Antibody Fv variants against a gelsolin-like domain-containing protein

The target is a gelsolin-like domain-containing protein from Candidatus Lokiarchaeota archaeon.

Target sequence: MSMLEKQFLLFKIEEENEDFVEIEVEDGPIHMLLDKFFIFIIVDPEEKKIWIWHGENASIRKKFIAAQKAPEIRDNYGVDFKITAIDEGSEPSEFKKLVGL

Starting Fv, with heavy (HC) and light (LC) chains each numbered sequentially: VH: QVQLVESGGGVVRPGRSLRLSCAASGFSLLIRDMNWVRQAPGKGLEWVAYIDGFRGDKYYRDSVKGRFTISRDDSKNTLYLQMNSLRTEDTAVYYCARALLIITISGGKIDILSVWGLGTTVTVSS VL: DIVMTQSPLSLSVTPGEPASISCRSSQSLQDSYGYNYLDWYLQKPGHSPQLLIYLASNRASGVPDRFSGSGSGTEYTLKISRVEAEDVGVYYCMQTLEWPWTFGQGTKLEIK

Here is the predicted structure of the unmutated complex.
């Protein structure tokens, strides 16, 4: 199964309205789309995980917003999804494999 | 590249069936909200059918309920529209469309039809 | 069903001049959070539709800033500040508040 067939969704926080807008994932590792000024949400339906990735320069306000929205995002996919917040530079190996680090 | 390519259109008599296919490339359609939209000759756009990417909930416009079925095949990365009991008013170009999602302040999702296929033509005439 | 009514149905514009297209819904498209469930599409001659504006006022990626959307409730407007030759086609508004999703009848934009 190619990385494209692993069925990931990638969302980026909007600067102006703080909605999370889906980012098109093309061929190549997801990590190249991550940006240190933003917060991203990665939904992994196969492993039933939702990752909240904090760019090292992302504001504390955006981190708070992501934490508030994560349970509601989980409700779109299923209550059995596990939400894990991680910081740039401290990513666990499971996440590194997922995004190609 | 992200792409949608429809096939299966043709010329058929009223009362017959056709199955349209929409082959996705560059992404997996399994977890995506997908739609069929049609356009009769010289007319505007008309939404036809929807399938939710995770729960698989389906919605149809009233004029096709009971006759059309939207479905997908995970192993072929392909969306289908099974069209039974075709009528002359079903004559149209049929597009499949993939939604991108917006997660709002309330946590709800909003679908926007950002990726469209090339279309396939269905002609129903006696 | 929510009825979407566009005006004008046809528009002929001199290049460089502005254009304005209206879309009216038979009921409010605004939810309790203030989102307006109104999108705009352009279908260029011989092409599939392409998204221009979502949620009344947000430009889709790659859409030039001469396009803008506004409105709320039952009345919405798409504006083109300076029409260019590549803007030719049929413009559609669509509501996604309630099933079935419905389009306006389209506005054909031509260059005179």

All structures and binding effects are computed, and none has been tested experimentally.

Round 1 makes HC F54→H/LC Y35→K. In CDR-H2, F54 rests against target L9, P45 and Y77, while in CDR-L1, Y35 hydrogen-bonds to target D19. For binding, the pair is predicted to be beneficial, and the variant becomes the incumbent, the design on which further edits are made. HC H54 hydrogen-bonds to the backbone of target N76 and Y77, and LC K35 forms a salt bridge with target D19. Either polar pairing could supply the gain.

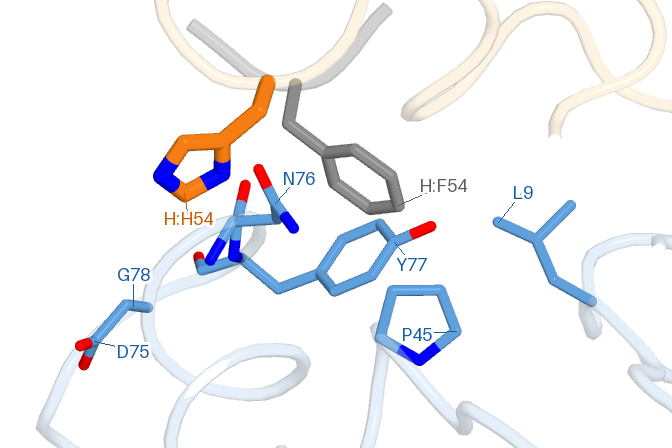
HC F54→H, with the old side chain gray, the new one orange, and target residues including L9, P45, N76 and Y77 blue. Throughout, dashed lines are the polar contacts of just the one model drawn; the discussion ignores those that don't recur across predictions.

Round 2 makes HC I105→E in CDR-H3, where isoleucine touches target K69 and forms backbone hydrogen bonds to target D19 and K69. Engineered into the incumbent, the edit roughly preserves predicted binding and is not kept. Glutamate loses the K69 contacts and lies against target E18, so added packing may offset the lost bond and the charge repulsion.

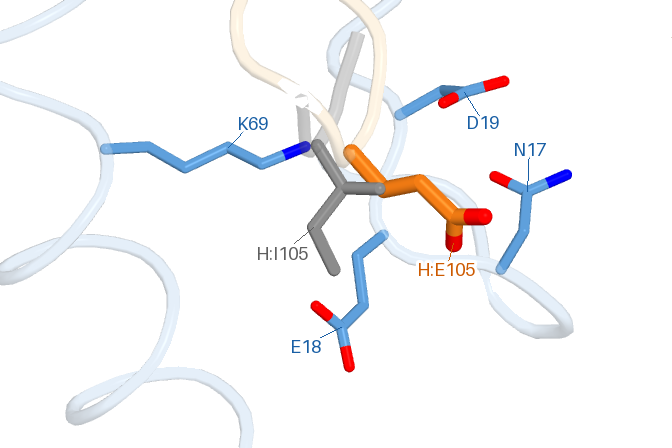
HC I105→E beside target E18, D19 and K69.

Round 3 makes HC R32→H/I105→F. R32, in CDR-H1, contacts target L9 and forms a salt bridge with target E22, while I105 lies against target K69. When the pair is modeled, the complex is destabilized. Phenylalanine keeps the backbone bonds and adds contact with target I65, but histidine scarcely reaches either of arginine's partners. The lost salt bridge is the likelier cause, although neither edit is isolated.

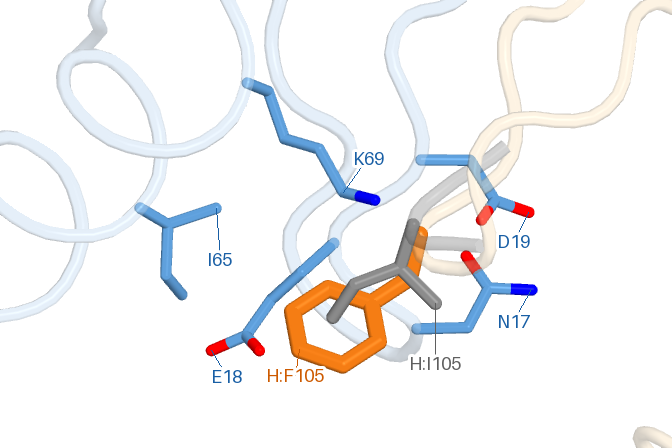
HC I105→F beside target D19, I65 and K69.

In round 4, the binder is altered by HC I31→L/R32→I. In CDR-H1, I31 sits against target L9, P45 and Y77, and R32 pairs with target E22. The binder's predicted grip is thereby greatly loosened. No reliable pose emerges, so new contacts cannot be assigned. Isoleucine cannot replace the salt bridge, and leucine's different branching may add to the cost.

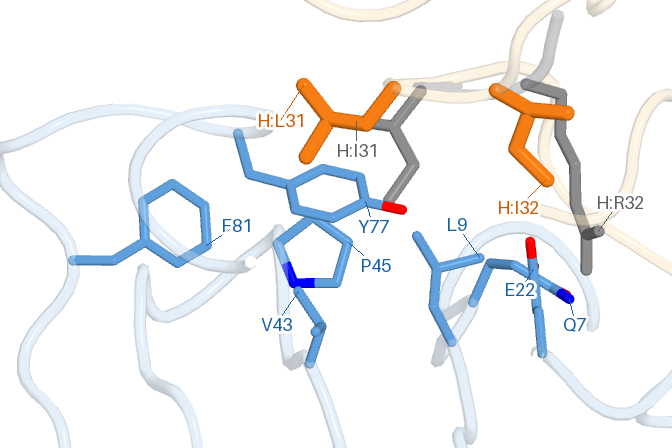
HC I31→L/R32→I beside target L9, E22, P45 and Y77.

Round 5 makes HC R98→S in CDR-H3, where arginine forms a salt bridge with target E24. Where this edit is made, predicted affinity falls sharply, and the binder's placement becomes uncertain. Serine is short and uncharged, so this single edit suggests that the salt bridge is an important anchor, though arginine may also support the loop.

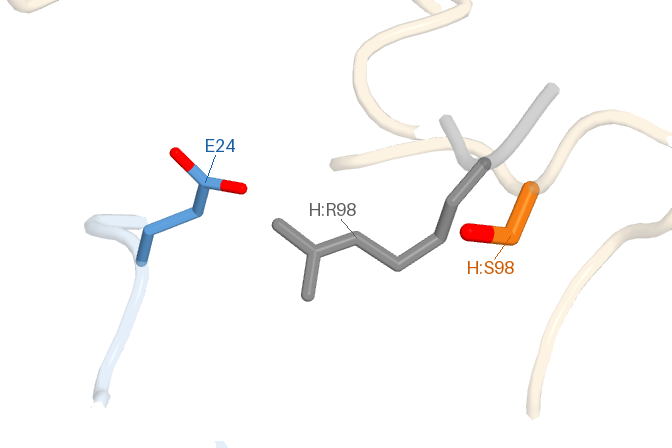
HC R98→S beside target E24.

Round 6 makes HC I31→M/I103→N. I31 contacts target L9, P45 and Y77. In CDR-H3, I103 nestles against target F11 and I73 and pairs backbone to backbone with target F20. For binding, the combination is predicted to be strongly detrimental. It yields no dependable pose. A polar amide probably suits this hydrophobic patch poorly, but methionine may share the blame.

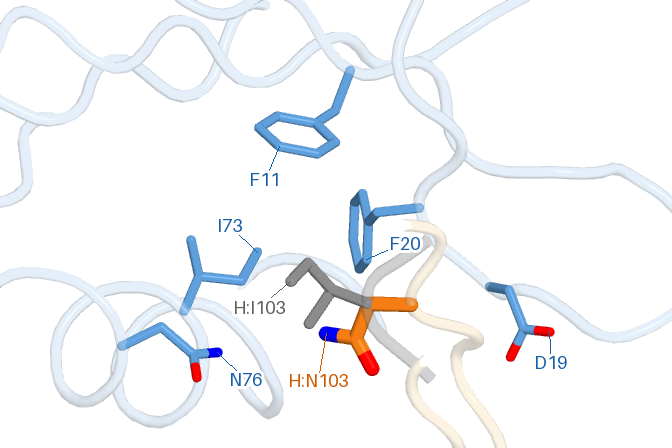
HC I103→N, laid onto the incumbent's pose, beside target F11, F20 and I73.

Round 7 makes HC A99→S at a CDR-H3 position that only grazes target E22. Introduced into the incumbent, the edit leaves predicted binding about the same and is not retained. Serine makes equally marginal contact, which suggests that a small hydroxyl is tolerated but gains nothing.

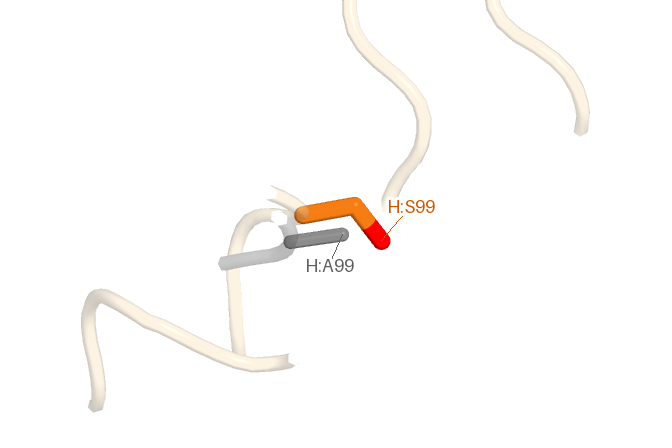
HC A99→S, with no target residue close enough to draw.

Round 8 makes HC A99→R/I102→Y. A99 skims target E22, and I102, also in CDR-H3, lies against target D19 and V21. When these edits are modeled, the complex is severely destabilized. The pose is too uncertain to show why, but either larger side chain could crowd the loop where it meets the target strand.

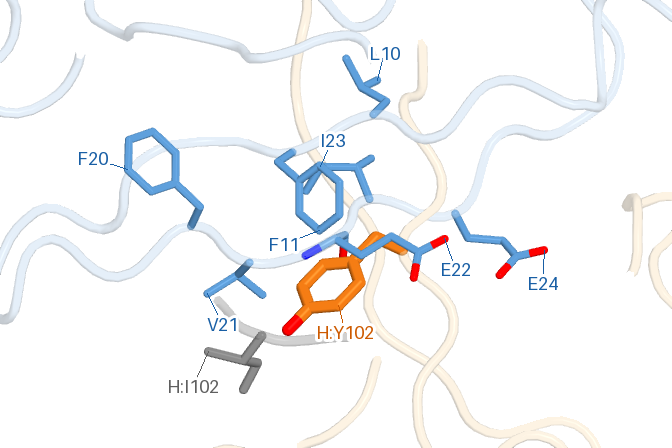
HC I102→Y, laid onto the incumbent's pose, beside target F20, V21 and E22.

In round 9, the binder is altered by HC H54→I/G108→K. H54 hydrogen-bonds to the backbone of target N76 and Y77, whereas G108, in CDR-H3, has no steady target contact. The predicted grip is thereby greatly tightened, and both edits enter the incumbent. Isoleucine trades the hydrogen bonds for contact with target P45, Y77 and F81, while lysine just brushes target N76. A branched hydrocarbon plausibly suits that nonpolar patch, but this round cannot apportion the credit.

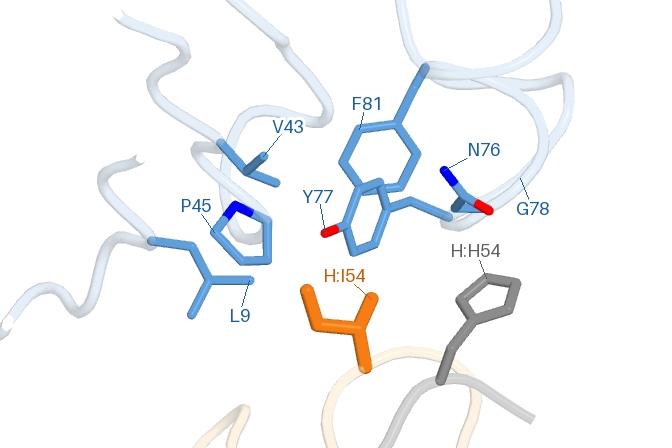
HC H54→I beside target P45, Y77 and F81.

Round 10 makes HC I105→Q. In this incumbent, the isoleucine retains only its backbone hydrogen bond to target D19. Where the edit is made, predicted affinity is essentially preserved, and the incumbent stands. Glutamine keeps the same bond, as expected of a contact that needs no particular side chain.

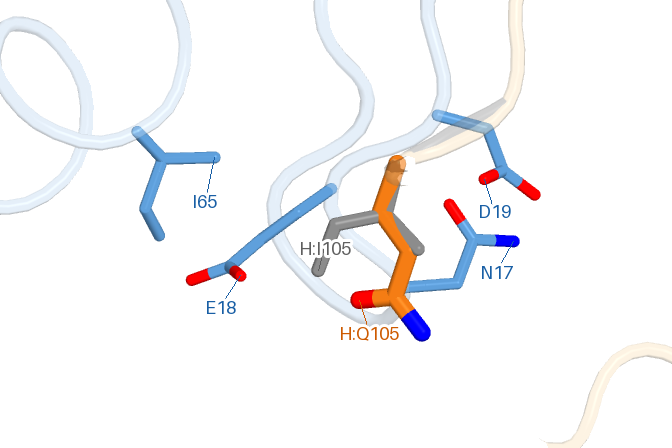
HC I105→Q beside target E18, D19 and I65.

Round 11 returns to HC I105→E, again replacing the isoleucine whose backbone bonds to target D19. For binding, the edit is predicted to be beneficial, and it is carried forward. Glutamate keeps that bond and contacts target E18 despite their like charges. HC I103 gains target I41, while HC I102 loses target D19. Unlike in round 2, there is no bond to target K69 to forfeit, which may matter, but the contacts do not fully explain the gain.

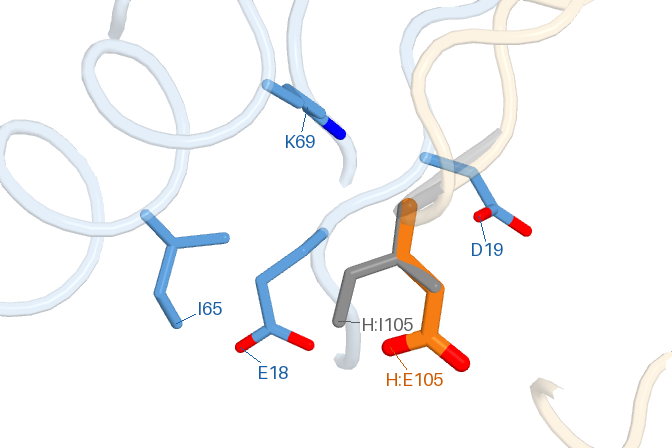
HC I105→E beside target E18, D19, I65 and K69.

Round 12 makes HC I103→L, where isoleucine fits against target F11, I41 and I73. Engineered into the incumbent, the edit loosens predicted binding. Leucine keeps those contacts and the backbone bond to target F20, and also leans on F20 itself. The contacts therefore do not explain the loss, though isoleucine's β-branching may better support the extended backbone.

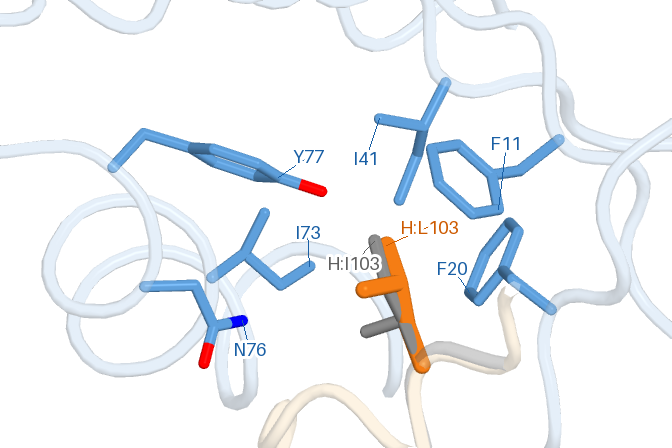
HC I103→L beside target F11, F20, I41 and I73.

Round 13 makes HC R32→L/G107→A. R32 now forms salt bridges with target E22 and E24, and the backbone of G107, in CDR-H3, bonds to target N76. When the pair is modeled, the complex is strongly destabilized. Alanine keeps that bond and touches target E72, whereas leucine loses both bridges. Lost charge pairing would fit rounds 3 and 4 as well, although HC R32 is never edited alone.

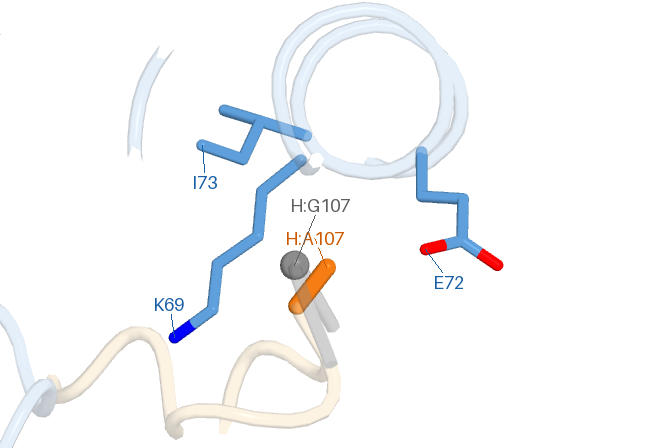
HC G107→A beside target K69, E72 and I73.

In round 14, the binder is altered by HC K108→G, reverting a lysine that hardly touches target N76. Its predicted grip is thereby greatly loosened. Glycine makes no steady contact, and among other shifts HC L101 loses packing against target L9 and E22. The lysine thus matters more than its direct contacts explain, perhaps by restraining the loop or complementing the acidic target.

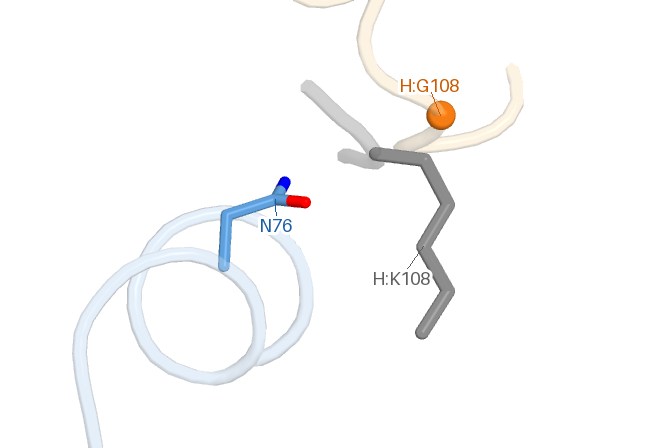
HC K108→G beside target N76.

Round 15 makes HC A99→G/S106→G in CDR-H3. A99 lightly touches target E22, as S106 does target K69 and E72. Where these edits are made, predicted affinity drops steeply. Both glycines remain peripheral, but HC I103 loses target I41, and HC K109 loses its backbone bond to target N76 and its contact with target Y77. Added loop flexibility is a plausible cause.

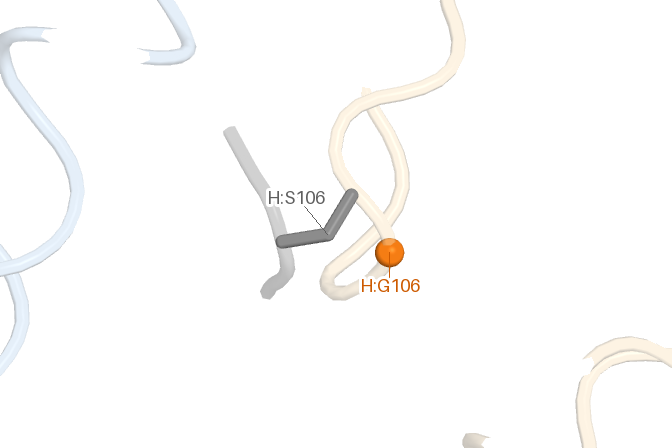
HC S106→G, with no target residue close enough to draw.

The best design is the incumbent from round 11. It carries HC F54→I/I105→E/G108→K and LC Y35→K, has a confidently modeled interface, and is predicted to bind far better than the start.

Its sequence: VH: QVQLVESGGGVVRPGRSLRLSCAASGFSLLIRDMNWVRQAPGKGLEWVAYIDGIRGDKYYRDSVKGRFTISRDDSKNTLYLQMNSLRTEDTAVYYCARALLIITESGKKIDILSVWGLGTTVTVSS VL: DIVMTQSPLSLSVTPGEPASISCRSSQSLQDSYGKNYLDWYLQKPGHSPQLLIYLASNRASGVPDRFSGSGSGTEYTLKISRVEAEDVGVYYCMQTLEWPWTFGQGTKLEIK

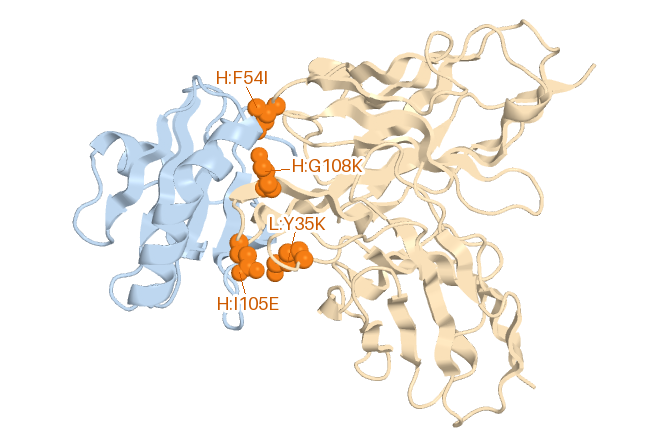
The final complex, with the target pale blue, the binder pale orange, and side chains that differ from the start as orange spheres.

The predictions favor positive charge facing this target's acidic residues: arginine at HC 32 and 98 for target E22 and E24, and possibly lysine at LC 35 for target D19. They also favor a CDR-H3 whose backbone pairs with target F20 and E22, with HC L101 and I103 covering the hydrophobic surface around target F11 and isoleucine preferred to leucine at HC 103. Nonpolar HC I31 and I54 cover the patch around target L9 and P45, although their individual contributions are unresolved. Lysine is strongly preferred to glycine at HC 108, while glutamate at HC 105 helps only in the background carrying HC I54 and K108. Judging from paired edits, the changes to avoid are loss of the charge at HC 32, a polar residue at HC 103, added bulk at HC 99 and 102 together, and glycines at both HC 99 and 106.